The target is a SnoaL-like domain-containing protein from Alphaproteobacteria.

Target sequence: MDNAERMAIARACVDTSNDHDVDRIATMLAPDVAYRSSGVGAHDGAEAILAMNQVFFADYPDVCCDPENSRSIPDDEVEFDFTITLAGASHRGVERVFVGDNGRITRVEVER

Starting antibody Fv, numbered sequentially along each chain: VH: QVQLKQSDAELVKPGASVKISCKASGYTFTYGYMHWVKQKPEQGLDWIGYINPLNGKAKYNEKFKDKVTLTADKSSSTASMHLNSLTSEDSAVYFCKRIRVPNIYWGQGTTLTVSS VL: DILMTQSHKFMSTSVGDRVSITCKASQDILPFLAWYQQKPGRSPKVLIYSASTRVTGVPDRFTGSGSGTDFTLTISNVQSEDLTDYFCQQLLSPPQTFGVGTKLELK

This is the structural model for those sequences.
Amino acid sequence: MDNAERMAIARACVDTSNDHDVDRIATMLAPDVAYRSSGVGAHDGAEAILAMNQVFFADYPDVCCDPENSRSIPDDEVEFDFTITLAGASHRGVERVFVGDNGRITRVEVER
Amino acid sequence: QVQLKQSDAELVKPGASVKISCKASGYTFTYGYMHWVKQKPEQGLDWIGYINPLNGKAKYNEKFKDKVTLTADKSSSTASMHLNSLTSEDSAVYFCKRIRVPNIYWGQGTTLTVSS
Amino acid sequence: DILMTQSHKFMSTSVGDRVSITCKASQDILPFLAWYQQKPGRSPKVLIYSASTRVTGVPDRFTGSGSGTDFTLTISNVQSEDLTDYFCQQLLSPPQTFGVGTKLELK
Repeated sequence: MDNAERMAIARACVDTSNDHDVDRIATMLAPDVAYRSSGVGAHDGAEAILAMNQVFFADYPDVCCDPENSRSIPDDEVEFDFTITLAGASHRGVERVFVGDNGRITRVEVER
Repeated sequence: QVQLKQSDAELVKPGASVKISCKASGYTFTYGYMHWVKQKPEQGLDWIGYINPLNGKAKYNEKFKDKVTLTADKSSSTASMHLNSLTSEDSAVYFCKRIRVPNIYWGQGTTLTVSS
Repeated sequence: DILMTQSHKFMSTSVGDRVSITCKASQDILPFLAWYQQKPGRSPKVLIYSASTRVTGVPDRFTGSGSGTDFTLTISNVQSEDLTDYFCQQLLSPPQTFGVGTKLELK
């Protein structure tokens, strides 16, 4: 898989998350996906990540993540800066999305 | 094991309203969304929308926005679809479905016949 | 809305053959497509999701391929129980539209 395809898949995941659509997100994740975030901690497996996301979107119905400066990193990762709006306040961070050869997301790392 | 059990077939007159229910078992009802799909033999499958059972919020295909209201009852683990102002165009089989990767589960279908 | 086109409503085949059913999206849907099998009077059964990922319990003779706009479900060594209807669905964006279906029939 080339870098342009990986970046397109990572962007589709962000767009789907901004729709707050956990079921479409589920079709983008590897079953054993790992999620690591300085804000919400560690979650292993697609089911745990989706449960966390569903609660998060219910708690923050206006949450929106705006990605910037997307870049391809060695070892098949996509990295981008983001601004996230939570309850009217803006926060900045960096996210890394790891896309496997079959186009499914295998790992997400979030730093704020 | 995941099961989606739908209510029985309905025969109704034009202009009436109907409620089709989908009772879920074998998983935590509030995790994931409940989707609804319409199937007519000659027109194939139409995605109607979904409901988030955790907060009761629904998203609709614009085609069905004025026809359909989706609800979810956490205490009975039951999602329901309400169709109003029925016409012969609403005669179809209606399915509930849920996604739980790696699988997609469907209810058995509820046949709605609108006949004068 | 994203239009999903299955160009053949009917395809004739024989037991033991290899057949390919196609689905075309009106815009790029990446790999976010599912394939379903539906027998008469039954609900659909998912075979493949994310274009190429076979659901557990689906026989190896079912193979999904494609990305972008052009997708294929290939059935190798067709069995008599495979002579039924097949649908694609895009899962990228609502409304999550379906193809009209392709019926496999005995030649």

All structures, and every gain, loss or lack of change described here, are computed estimates rather than measurements.

Light-chain Ser93Gly, in CDR-L3, is predicted to impair binding severely. Ser93 only grazes target Arg24, and the mutant cannot be placed reliably on the target. So faint a contact does not explain the loss, although glycine may make the loop too flexible. The starting design remains the template.

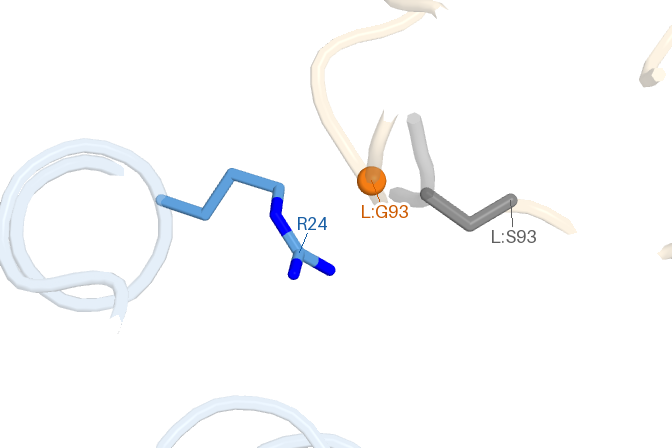
Light-chain Ser93Gly, overlaid on the template's pose near Arg24, with the old side chain in gray, the new one in orange and target residues in blue. Each close-up shows one of several predicted models, with close polar atoms joined by dashes; the discussion ignores those that don't recur across predictions.

Light-chain Phe32Met ranks far lower than the template. Phe32, in CDR-L1, rests against target Met28, whereas the mutant has no dependable binding mode. Methionine is also hydrophobic, so the site may need the flat, rigid surface of a ring.

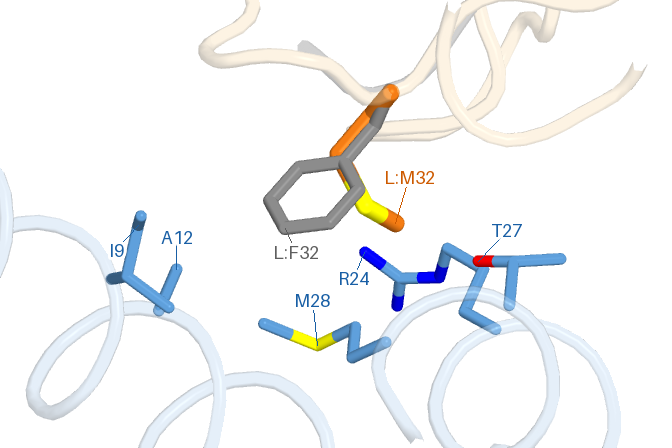
Light-chain Phe32Met with target Ile9, Ala12, Arg24, Thr27 and Met28.

Heavy-chain Tyr33Lys is expected to reduce affinity sharply. In CDR-H1, Tyr33 lies against target Asp21, Val22, Asp23 and Gln54. Its side chain hydrogen-bonds to the target's His20 backbone, and its own backbone bonds to Asp23. The mutant's placement is uncertain, suggesting that a positive charge near the aspartates cannot substitute for the ring and hydroxyl.

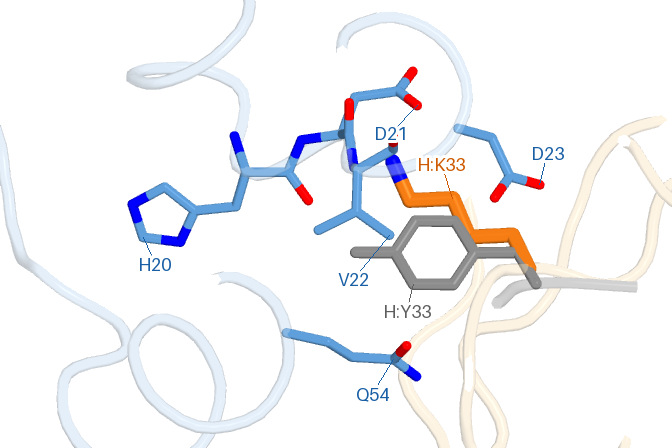
Heavy-chain Tyr33Lys, overlaid on the template's pose, with target His20 through Asp23 and Gln54.

Light-chain Tyr49Trp is predicted to improve binding. This framework position trades a hydrogen bond to target Arg104 for packing against both Thr27 and Arg104, plausibly because the broader indole covers more surface. Heavy-chain Val101 also gains contact with target Pro31, while heavy-chain Tyr33 leaves target Gln54 and bonds to the Val22 backbone. The mutant becomes the template.

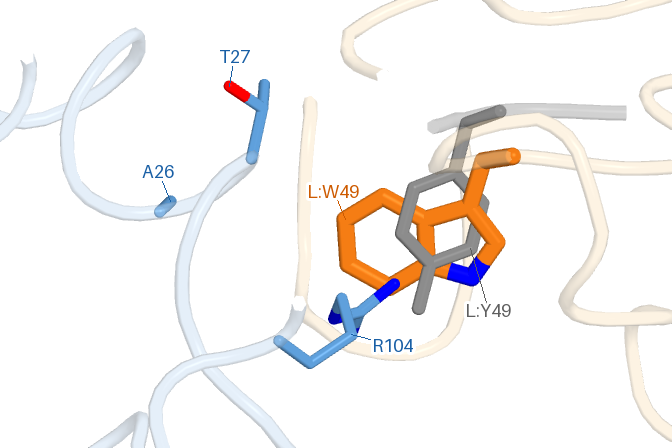
Light-chain Tyr49Trp with target Ala26, Thr27 and Arg104.

The heavy-chain Tyr31Arg mutant is expected to be a weaker binder. The CDR-H1 tyrosine sits against target Ala51, while arginine only brushes Glu47, Ala48, Ala51 and Gln54, forming no salt bridge. Contacts of heavy-chain Val101 with target Pro31 and light-chain Trp49 with target Arg104 also disappear. A ring probably suits the small, nonpolar alanine better than a flexible, charged chain does.

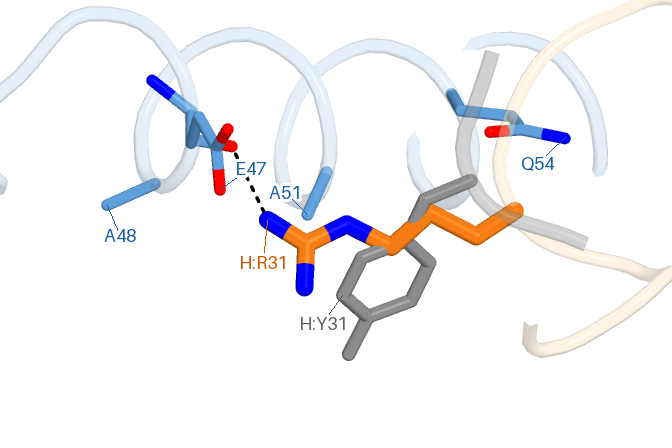
Heavy-chain Tyr31Arg with target Glu47, Ala48, Ala51 and Gln54.

Light-chain Trp49Gln is expected to hurt binding. Where tryptophan covers target Thr27 and Arg104, glutamine makes only marginal contact with Arg104. The smaller, polar side chain appears unable to replace that packing surface, and Trp49 stays.

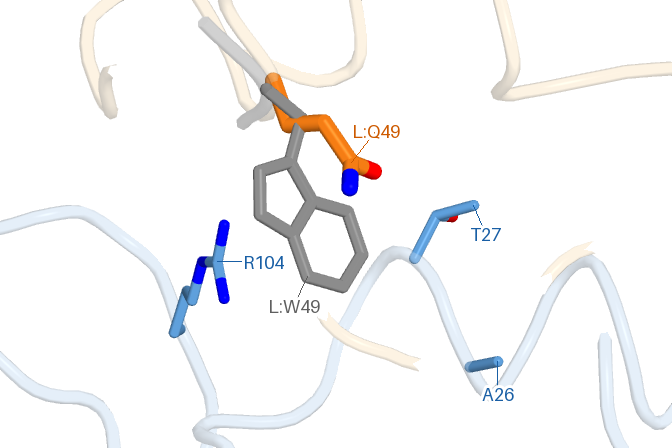
Light-chain Trp49Gln with target Ala26, Thr27 and Arg104.

Light-chain Gln96His is predicted to impair binding greatly. In the template, this CDR-L3 glutamine lies at the fringe of target Arg24, and with histidine no reliable complex emerges. The contacts offer little explanation, though a rigid ring may fit poorly where a flexible amide can adjust.

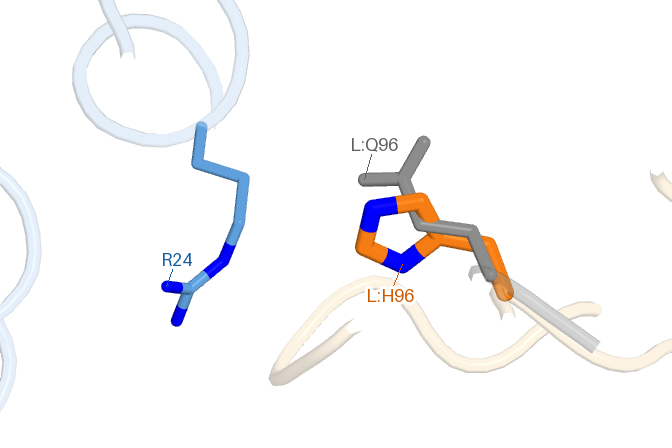
Light-chain Gln96His with target Arg24.

A much weaker binder is expected from light-chain Ser50Asp. Ser50, in CDR-L2, lies against target Arg104, so an acid might seem complementary, yet the mutant's position on the target is uncertain. The site may lack the room or the solvent exposure that a carboxylate needs.

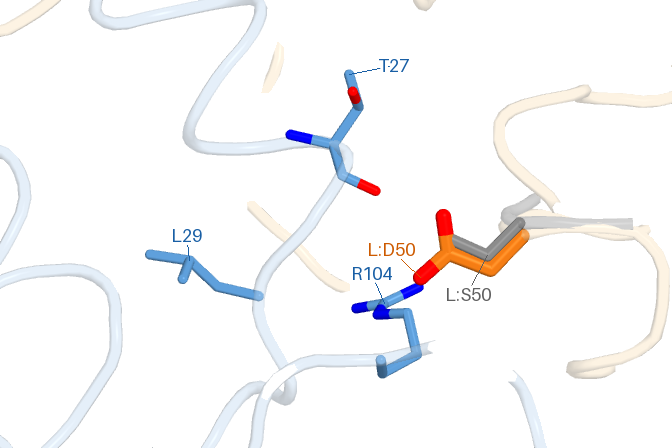
Light-chain Ser50Asp, overlaid on the template's pose, with target Thr27, Leu29 and Arg104.

Light-chain Trp49Ile ranks lower than the template. Isoleucine scarcely reaches target Thr27 and Arg104, both of which tryptophan engages. The heavy-chain contact shifts that accompanied Trp49 are reversed, and heavy-chain Tyr31 loses target Ala51. Together with the glutamine mutant, this suggests that position 49 needs size and reach, and that hydrophobicity alone is insufficient.

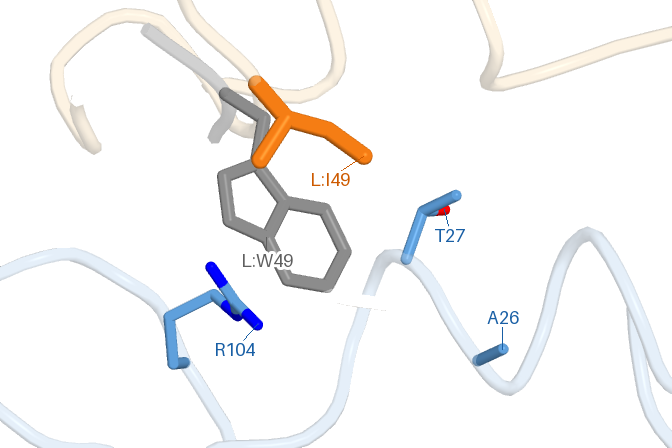
Light-chain Trp49Ile with target Ala26, Thr27 and Arg104.

Light-chain Leu92Trp is expected to reduce affinity substantially. This CDR-L3 position keeps its backbone hydrogen bond to target Arg24, and the indole adds contact with Ala12. However, light-chain Pro31 and Ser50 lose their contacts with target Ile9 and Arg104, respectively, and heavy-chain Tyr33 again exchanges its bond to target Val22 for contact with Gln54. The added bulk may displace neighboring loops.

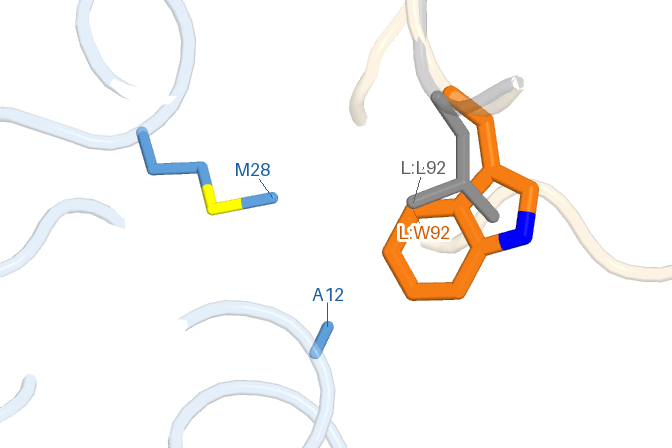
Light-chain Leu92Trp with target Ala12 and Met28.

Heavy-chain Tyr33Asn is predicted to impair binding. Tyrosine spans target Asp21 through Asp23 and bonds to the His20 and Val22 backbones, whereas asparagine retains only contact with Asp23. Hydrogen bonds from the heavy-chain Gly32 backbone to target Gln54 and from light-chain Ser67 to target Glu5 are also lost. Asparagine is polar but probably too short to reach the tyrosine's partners.

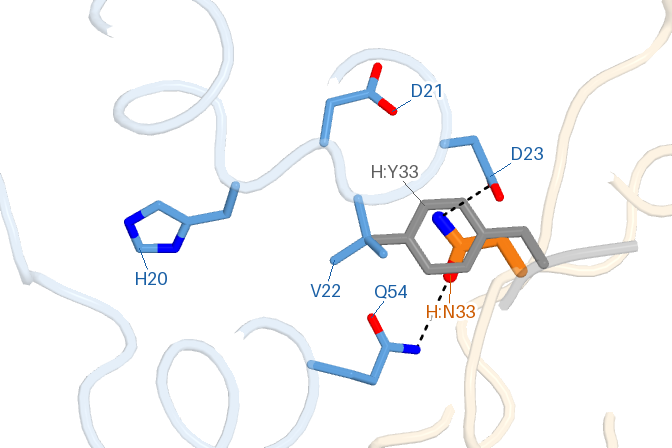
Heavy-chain Tyr33Asn with target His20 through Asp23 and Gln54.

The light-chain Leu92Asp mutant ranks far lower. Leu92 bonds to target Arg24 through its backbone, which aspartate could in principle also do, but no trustworthy binding mode is found. Since tryptophan also fares badly, a medium-sized, nonpolar side chain seems to suit this site near target Ala12 and Met28. Leu92 is retained.

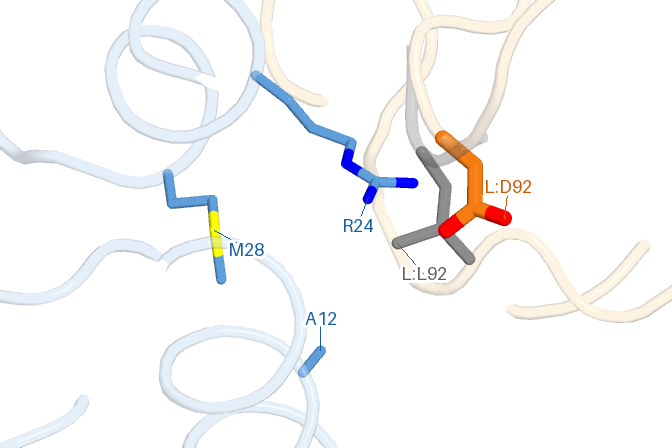
Light-chain Leu92Asp with target Ala12, Arg24 and Met28.

Light-chain Pro94Ser is expected to enhance affinity. The CDR-L3 proline rests against target Arg24 and serine hardly meets it, so the local contact does not explain the gain. Elsewhere, heavy-chain Tyr50 forms a hydrogen bond to the target's Asp19 backbone, and heavy-chain Asn55 reaches target Ala58. Heavy-chain Tyr33 regains target Gln54 but gives up its Asp23 contacts and its bond to Val22. Removing proline's constraint may let the Fv settle differently. Ser94 joins Trp49 in the template.

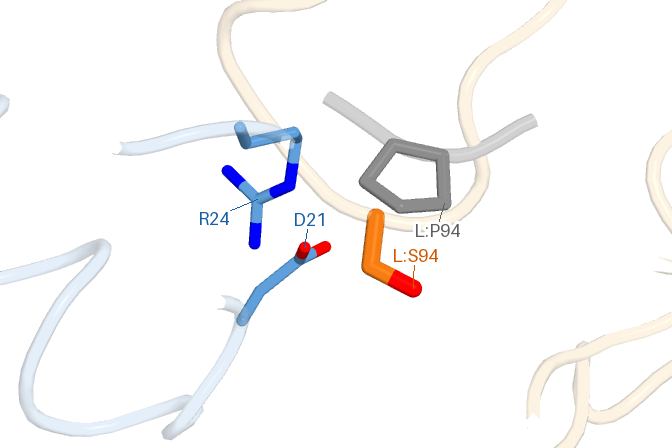
Light-chain Pro94Ser with target Asp21 and Arg24.

Heavy-chain Tyr33Phe is expected to hurt binding. The ring still lies against target Asp21 and Val22, and the residue gains packing and a backbone bond with Asp23, but the His20 hydrogen bond and Gln54 contact are gone. Heavy-chain Tyr50, heavy-chain Leu54 and light-chain Ser50 also lose their links to target Asp19, Ala58 and Thr27, respectively. The residues differ only by a hydroxyl, which likely helps anchor the interface.

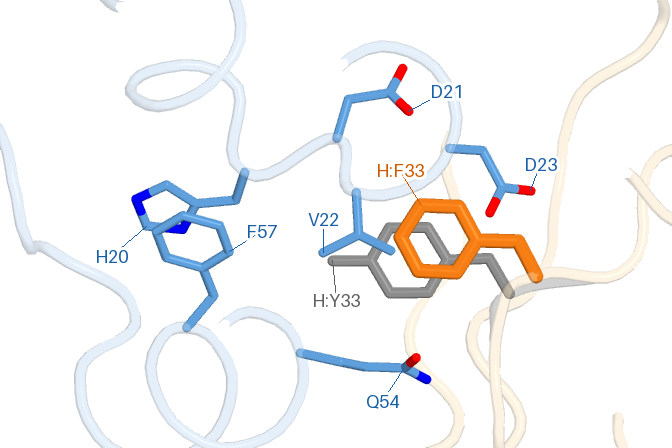
Heavy-chain Tyr33Phe with target His20 through Asp23, Gln54 and Phe57.

The light-chain reversion Trp49Tyr is expected to give a weaker binder. In this template tryptophan engages only target Thr27, while tyrosine meets both Thr27 and Arg104 and hydrogen-bonds to the latter. The contacts do not account for the ranking, but it agrees with the earlier preference for tryptophan, which is kept.

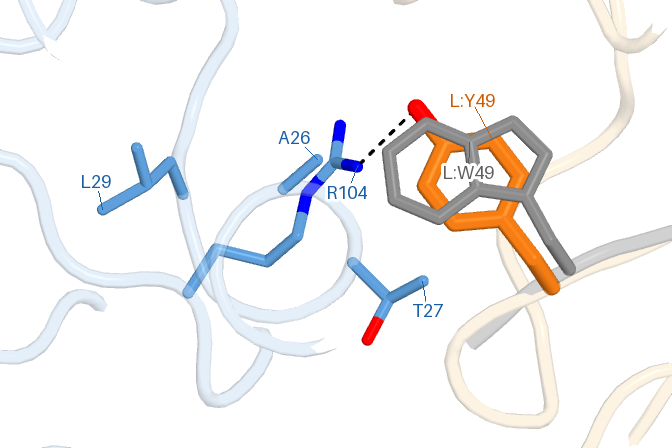
Light-chain Trp49Tyr with target Ala26, Thr27, Leu29 and Arg104.

Light-chain Thr53Tyr is predicted to improve binding. In CDR-L2, the threonine's hydrogen bond to target Arg104 gives way to packing by the tyrosine, and light-chain Leu91 gains a backbone bond to target Arg24. An aromatic ring can lie along an arginine's aliphatic stem or guanidinium group, which may be worth more than an exposed hydrogen bond. The template now also carries Tyr53.

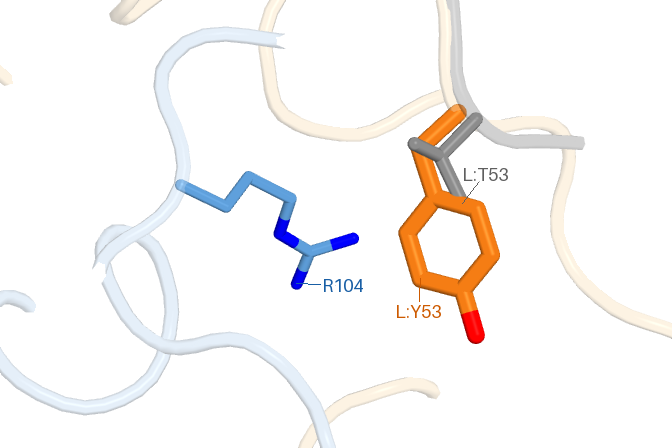
Light-chain Thr53Tyr with target Arg104.

In this background, heavy-chain Tyr33Phe ranks lower. Phenylalanine contacts target Asp21 through Asp23 but lacks the tyrosine's bond to His20 and its packing with His20 and Gln54. Light-chain Pro31 and Ser67 gain contacts with target Ile9 and Glu5, while heavy-chain Tyr50 loses target Asp19 and light-chain Leu91 loses target Arg24. The hydroxyl again appears important, and the template is unchanged.

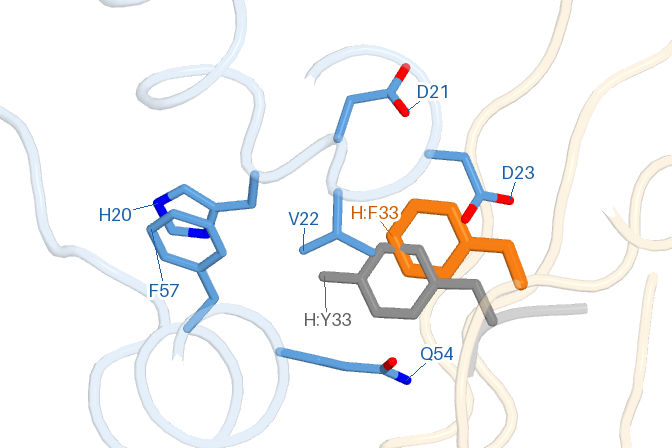
Heavy-chain Tyr33Phe in the light-chain Tyr53 background, with target His20 through Asp23, Gln54 and Phe57.

The best design is light-chain Tyr49Trp/Thr53Tyr/Pro94Ser. It ranks far higher than the starting Fv, and its interface is modelled with confidence.

Final sequence: VH: QVQLKQSDAELVKPGASVKISCKASGYTFTYGYMHWVKQKPEQGLDWIGYINPLNGKAKYNEKFKDKVTLTADKSSSTASMHLNSLTSEDSAVYFCKRIRVPNIYWGQGTTLTVSS VL: DILMTQSHKFMSTSVGDRVSITCKASQDILPFLAWYQQKPGRSPKVLIWSASYRVTGVPDRFTGSGSGTDFTLTISNVQSEDLTDYFCQQLLSSPQTFGVGTKLELK

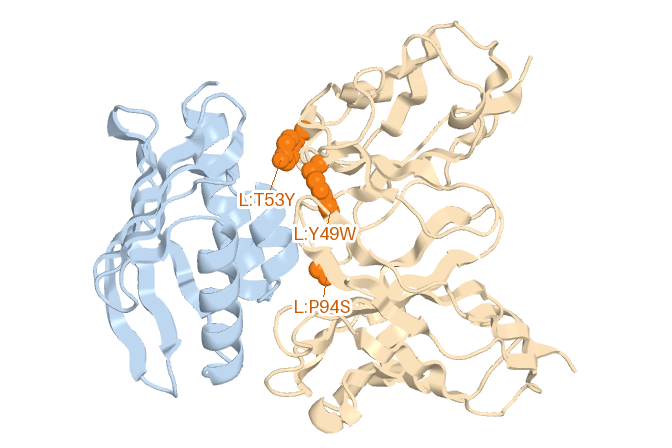
The final complex, with the target in pale blue, the Fv in pale orange and side chains that differ from the start as orange spheres.

The predictions favor a binder that grips the target's Asp19 to Arg24 segment with aromatic and hydrogen-bonding groups. Heavy-chain position 33 needs tyrosine's ring and hydroxyl, since lysine, asparagine and phenylalanine all rank lower. Around it, heavy-chain Tyr50 bonds to the target's Asp19 and His20 backbones, heavy-chain His35 to target Asp23, and light-chain Gln96 to target Asp21. The backbones of light-chain Leu91 and Leu92 hold target Arg24. Further heavy-chain contacts, not probed by mutation, include hydrogen bonds from Thr30, Gly32 and Asn52 to target Gln54 and a salt bridge from Arg100 to target Glu47.

Along target Thr27, Met28 and Arg104, the predictions favor light-chain aromatics: phenylalanine at 32, tryptophan at 49 and tyrosine at 53, with a small, neutral serine at 50. In CDR-L3 they favor leucine at 92, serine at 93 and 94, and glutamine at 96. They disfavor replacing interface rings with smaller or more flexible side chains, adding bulk at light-chain 92, and placing glycine at light-chain 93. They also argue against adding a charge merely because an opposite one lies nearby, as at heavy-chain 31 and 33 and light-chain 50 and 92.